# Mutating a minibinder against a PAS domain-containing protein

The target is a PAS domain-containing protein from Alphaproteobacteria.

Target sequence: MTISKVPARVGDVATRLRHESSRVIFAYWLSLNDGRLPDYKLWDPIAVPKLMPWCTIVERGGETGFQLRFAGTAVCDFYGEEMTGQAIGGRMDEQARAYYFDGLEEVLTRPCACFMTMQARSKNGRDCLFESLSLPLANADGKSFRIMNHQVIIEEVTYGETKSRFALPDITEWIDIGAGVPDD

Starting binder: MKKNVKLNKKEKEAVRKKFDVLDLKIAVIRFMADSRELNPEEKKAEAELRKKMEEIREIYPSVFER

Modelled complex:
């Protein structure tokens, strides 16, 4: 899968996000530091209270290398367990996890942002397609160290139907926030 | 122990909103803490919020079905 590369035109990204919730949270992130990497303390959960249930905060740690500092209640309800503090990637097949973790590494280390589609199965066995947005946040030293993720269901599959076209996560677009994006 | 409280749609939405406010307070705690590990006061505050959230799940299980 070749990752689509978008030049540094951060403002145009919103027109390519499929769901209004993604556009709202992206616009919020952009406002924090004029489209550049914001300090994590600038993010105020109270400013986006209806979106936080579908948010997670990812940081380095845990047995897989990435862990959830925070998982909103809607995410936890979807999977049927409290996920705050848990390692990421245990529910993904090996290929999808490797691809997703490579993306998290880019978001943290370059840094850059991205959005993707991702199929996940609920606690009740429903396959859902999510639009997911990954947005880096810096520590007090200006270094990217956390990722704010937001996900929203854009398609649902009735029990027993197959959505074979979305077997793997698919990064739709890398977002250049001043340090470039991965080459394809 | 399960509680069997019958709620209409508006009442379910109000309970869910109350529940989500508690989770939002946990998010604030997790954002305000500079270190990876919460200090004892932050751990206690989160634990109290999570206890309240669990009590809501027990009283109003129909709000969390699906």
């Amino acid at each position: 899968m070749t990752i689509s590369k978008v030049p540094a035109r951060v403002g145009d990204v919103a027109t390519r996000l499929r769901h209004e919730s993604s556009r709202v949270i992206f616009a919020y992130w952009l406002s924090l530091n004029d489209g550049r990497l914001p300090d994590y303390k600038l993010w105020d959960p109270i400013a986006v209270p209806k979106l936080m249930p579908w948010c997670t905060i990812v940081e380095r740690g845990g047995e897989t290398g990435f862990q959830l500092r925070f998982a909103g209640t809607a995410v936890c309800d979807f999977y049927g367990e409290e996920m705050t503090g848990q390692a990421i990637g245990g529910r993904m097949d090996e290929q999808a996890r490797a691809y997703y973790f490579d993306g998290l590494e880019e978001v943290l280390t370059r840094p850059c942002a991205c959005f993707m589609t991702m199929q996940a199965r609920s606690k009740n066995g429903r396959d859902c397609l999510f639009e997911s947005l990954s947005l880096p946040l810096a520590n007090a030293d200006g270094k990217s160290f956390r990722i704010m993720n937001h996900q929203v269901i854009i398609e649902e599959v009735t029990y027993g139907e197959t959505k074979s076209r979305f077997a793997l996560p698919d990064i739709t677009e890398w977002i250049d926030i001043g340090a470039g994006v991965p080459d394809d | 122990m399960k509680k069997n409280v019958k709620l209409n749609k508006k009442e379910k939405e109000a309970v869910r909103k109350k529940f989500d406010v508690l989770d939002l307070k946990i998010a604030v705690i997790r954002f305000m803490a500079d270190s990876r590990e919460l200090n004892p006061e932050e751990k206690k505050a989160e634990a109290e919020l999570r206890k309240k959230m669990e009590e809501i799940r027990e009283i109003y299980p129909s709000v969390f079905e699906r």

All structures and outcomes here are computed predictions, not measurements.

## Step 1: A27L

Binder A27, in the first helix, packs against target P45 and F70. A27L is predicted to outperform the starting design and becomes the baseline. Leucine keeps those contacts and reaches target M52, probably filling a hydrophobic patch better, although binder L24 and V28 give up some packing.

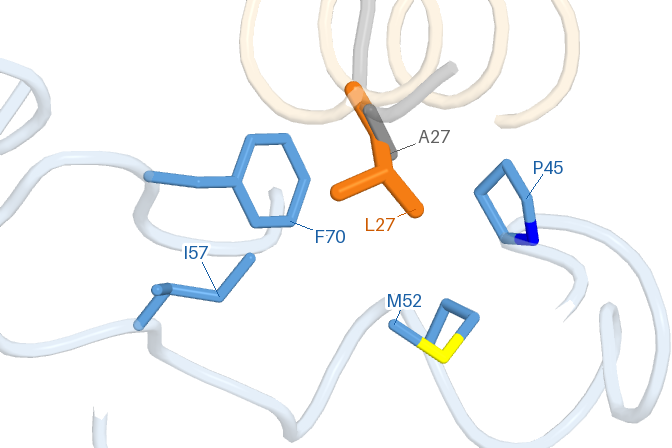
A27L with target P45, M52, I57 and F70 (old side chain gray, new orange, target blue). Here and below, any dashes link polar atoms that lie close in one sampled model; the description keeps to bonds found in a majority of the models.

## Step 2: R16K and L27P

In the first helix, R16 hydrogen-bonds to target T73 and forms a salt bridge with D77, while L27 touches target P45, M52 and F70. The pair appears detrimental to predicted binding and is dropped. Lysine finds no steady partner. Proline keeps leucine's contacts but may strain the helix, so either mutation could be responsible.

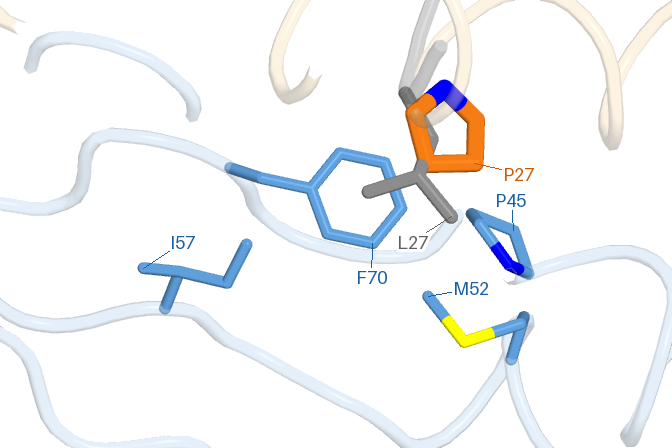
L27P with target P45, M52, I57 and F70.

## Step 3: D23S

D23, also in the first helix, lies against target F70 and T73 and hydrogen-bonds to the T73 backbone. Given D23S, the binder is predicted to bind far better, making this the baseline. Serine only grazes those residues, so new contacts do not explain the gain. Removing a partly buried charge beside an aromatic ring may.

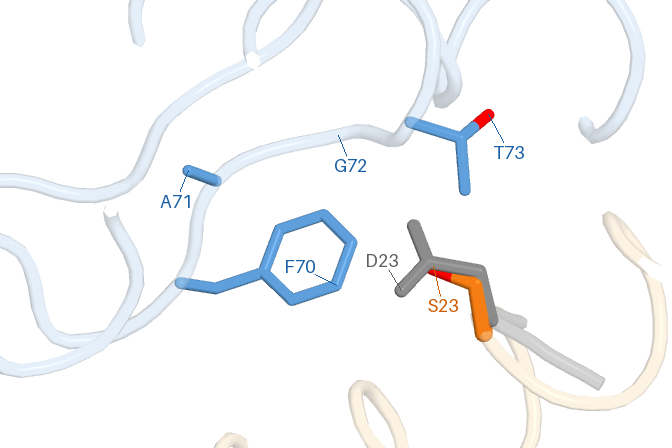
D23S with target F70, A71, G72 and T73.

## Step 4: R30Q

R30, late in the first helix, rests on target R69 and T84 and hydrogen-bonds to R69 through both backbone and side chain. The R30Q variant is expected to be far less able to bind and is discarded. Glutamine hydrogen-bonds to R69 but loses the packing, perhaps for lack of reach. Binder L27 and F31 also lose contacts.

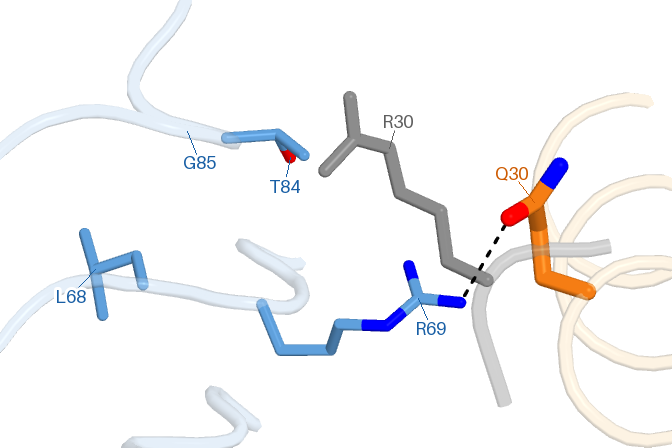
R30Q with target L68, R69, T84 and G85.

## Step 5: R36E

R36, in the loop after the first helix, hydrogen-bonds to target R69 through its own backbone. R36E roughly matches the baseline in predicted binding and is not adopted. The bond survives, suggesting that charge matters little here.

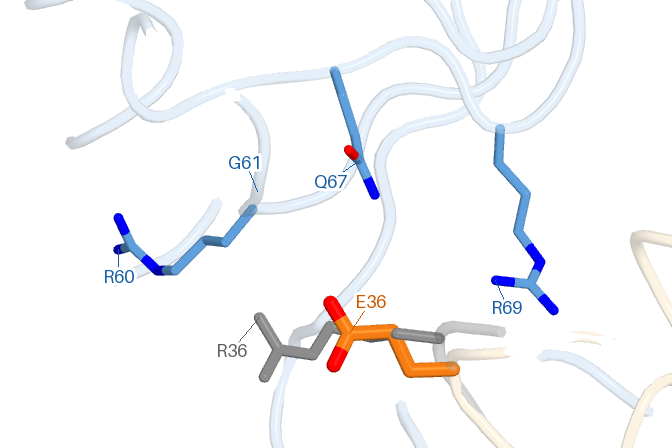
R36E with target R60, G61, Q67 and R69.

## Step 6: V28A

V28, in the first helix, touches target P45. V28A appears strongly detrimental to predicted binding, so valine stays. Alanine makes no steady contact, binder L27 loses target M52, and binder F31 loses target P45 and L137. Valine may help seat its hydrophobic neighbors.

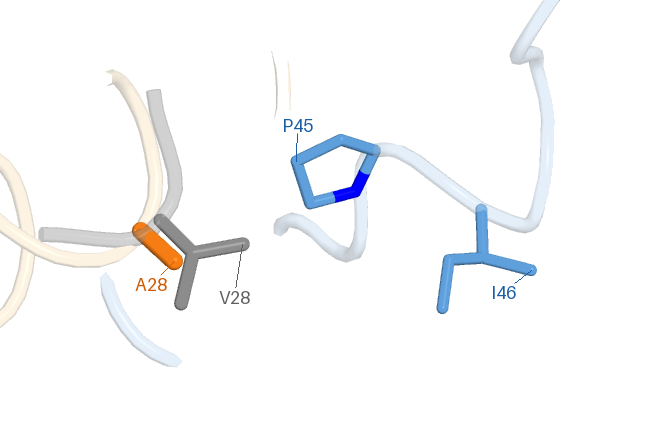
V28A with target P45 and I46.

## Step 7: R30M

R30 spans target R69 and T84. With R30M, the model expects weaker binding, and the baseline stands. Methionine keeps its backbone bond and packs on target R69 and F70, but loses T84 and the side-chain hydrogen bond. Binder F31 loses target L137 and R146. Hydrophobic packing apparently replaces only part of what arginine offers.

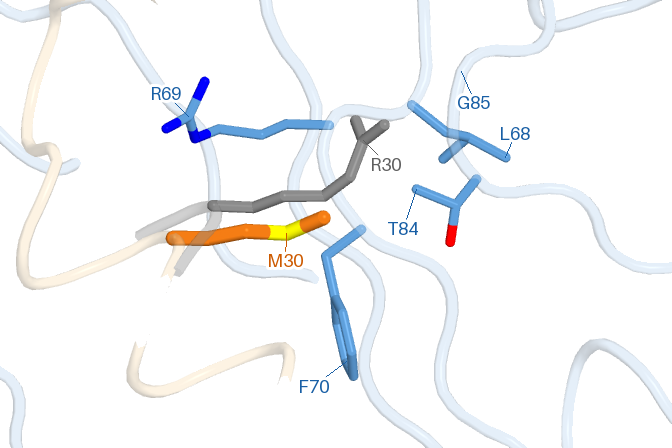
R30M with target L68, R69, F70, T84 and G85.

## Step 8: M53R

M53, in the second helix, only brushes target T73. The M53R variant is predicted to be far less able to bind and is set aside. The new arginine forms a salt bridge with target E82, while binder R50 loses its own. The arginines may compete, and methionine may also support the binder's helix packing.

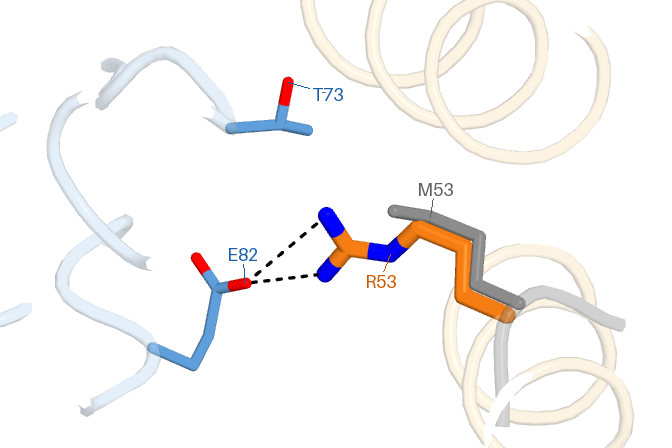
M53R with target T73 and E82.

## Step 9: S35Q

S35, in the loop between the helices, hydrogen-bonds through its backbone to target R69. S35Q is predicted to underperform the baseline and is dropped. Glutamine lies against target K41 instead. Binder R30 loses its side-chain bond and T84 packing and sits near the like charge of target R69, suggesting that the larger residue shifts the loop unfavorably.

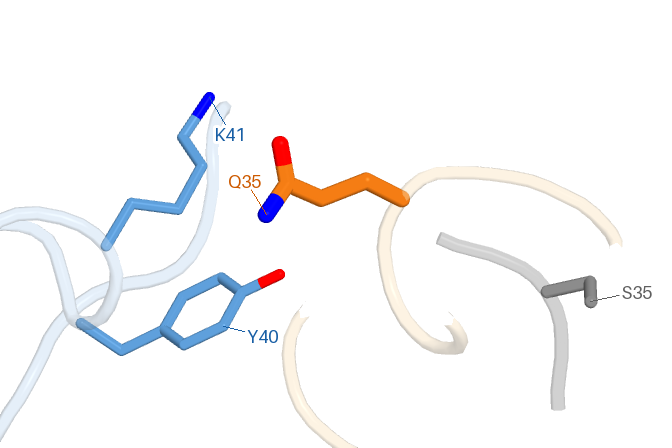
S35Q with target Y40 and K41, the old binder overlaid on the new pose.

## Step 10: R30T and R66Y

R30 contacts target R69 and T84, while R66, the binder's last residue, grazes target N124. Together the mutations appear strongly detrimental to predicted binding, and neither is kept. Threonine retains only the backbone bond to target R69, and tyrosine packs on target D77. Earlier results make R30T the likelier cause, but it is not isolated.

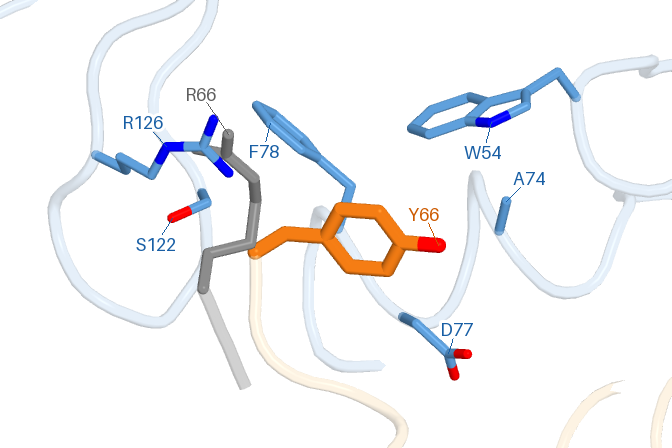
R66Y with target W54, A74, D77, F78, S122 and R126, the old binder overlaid on the new pose.

## Step 11: R30I

R30 both packs against and hydrogen-bonds to target R69. Given R30I, the binder is expected to bind worse, so arginine remains. Isoleucine touches target R69 and F70 without hydrogen bonding, and binder F31 again loses target L137 and R146. As with methionine, the packing seems insufficient compensation.

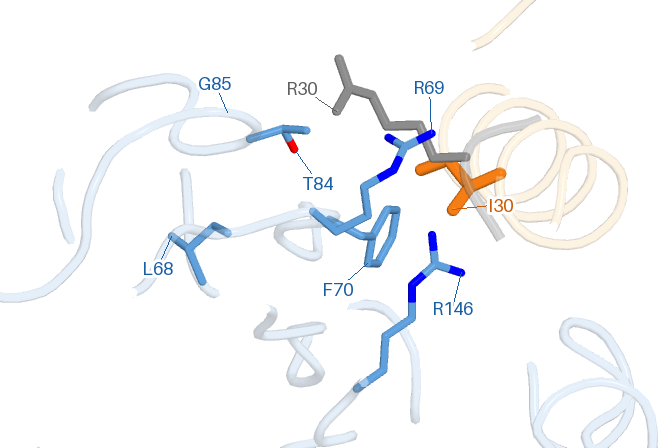
R30I with target L68, R69, F70, T84, G85 and R146.

## Step 12: R36L and R66W

R36 makes a backbone bond to target R69, and R66 has only slight contact with target N124. This variant is predicted to be better able to bind and becomes the baseline. Leucine lies across target E59, Q67 and R69, and tryptophan covers target D77 and F78. The added packing plausibly outweighs lost hydrogen bonds, including that of binder R30's side chain, but neither mutation can be credited alone.

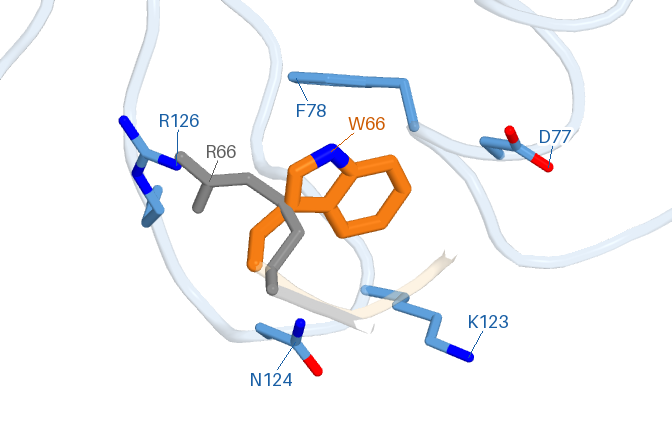
R66W with target D77, F78, K123, N124 and R126.

## Step 13: L27Q

L27 sits against target P45, M52 and F70. L27Q is predicted to underperform the baseline by a wide margin and is discarded. Glutamine keeps these contacts and adds target I57, but burying a polar amide among hydrophobic residues is probably costly. Binder F31 also loses target P45.

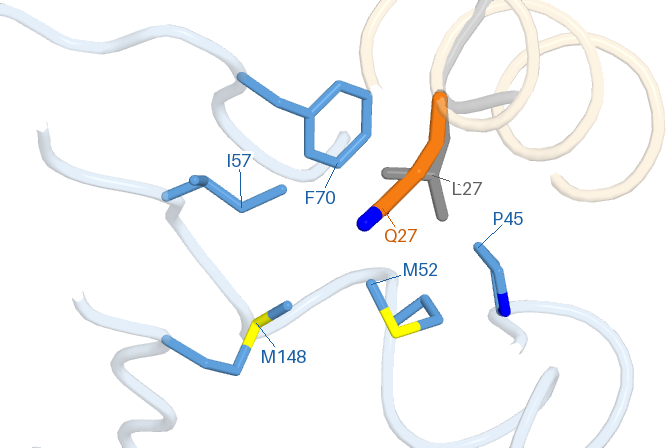
L27Q with target P45, M52, I57, F70 and M148.

## Step 14: R57N and W66S

R57, in the second helix, forms a salt bridge with target D77, and W66 packs on target D77 and F78. The pair appears strongly detrimental to predicted binding and is dropped. Asparagine has no steady contact, and serine hydrogen-bonds to target N124 instead. Losing the bridge, the aromatic packing or both could explain the result.

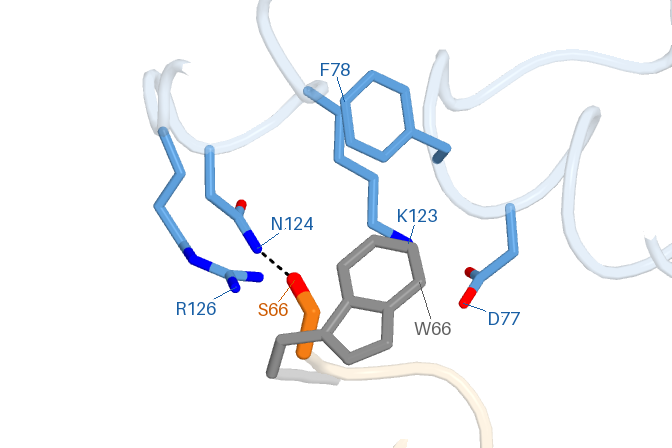
W66S with target D77, F78, K123, N124 and R126.

## Step 15: R57I

Binder R57 pairs with the negative charge of target D77. With R57I alone, the binder is expected to bind far worse, and the baseline stands. Isoleucine makes no steady contact, binder F31 loses target M148, and binder L36 loses its packing on target R69. The salt bridge, absent with both replacements at this position, is probably an important anchor.

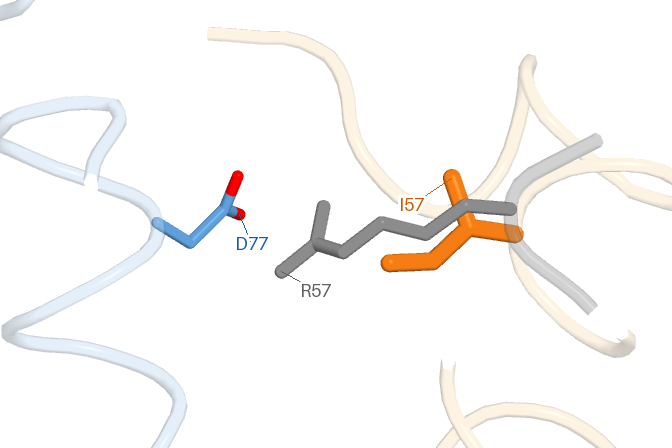
R57I with target D77.

## The final design

The best design comes from step 12 and carries D23S, A27L, R36L and R66W. It is predicted to bind far better than the start, with a confidently modelled interface.

Final binder: MKKNVKLNKKEKEAVRKKFDVLSLKILVIRFMADSLELNPEEKKAEAELRKKMEEIREIYPSVFEW

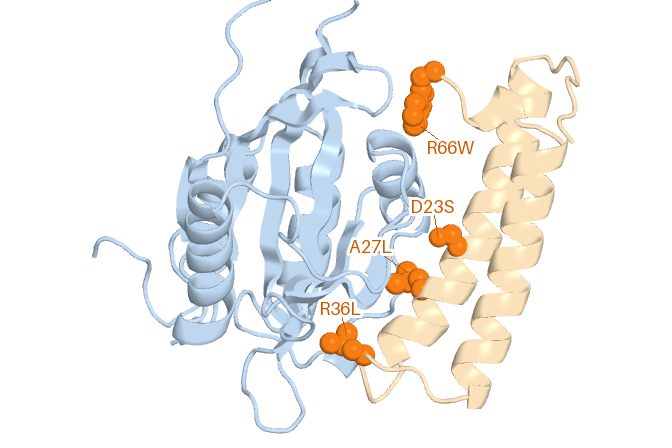
The final complex, with the target pale blue, the binder pale orange and side chains that differ from the start as orange spheres.

## What this target wants from a binder

The predictions favor a hydrophobic face on the binder's first helix: leucine at 27 against target P45, M52 and F70, with valine at 28 alongside. The unmutated L24 and F31 extend this face, F31 reaching target Y40, W43, I57, L137 and M148. At binder position 23, small, neutral serine is strongly preferred to aspartate.

Around that face, the predictions favor binder arginines: R30 against target R69 and T84, and R57 paired with target D77. Binder R16 and R50 also form modelled salt bridges, with target D77 and E82 respectively, though neither is tested alone. The bulky binder residues L36 and W66 are favored as a pair.

The models argue against a polar side chain at binder position 27, trimming V28, lengthening S35 to glutamine, placing arginine at 53, and replacing R30 or R57.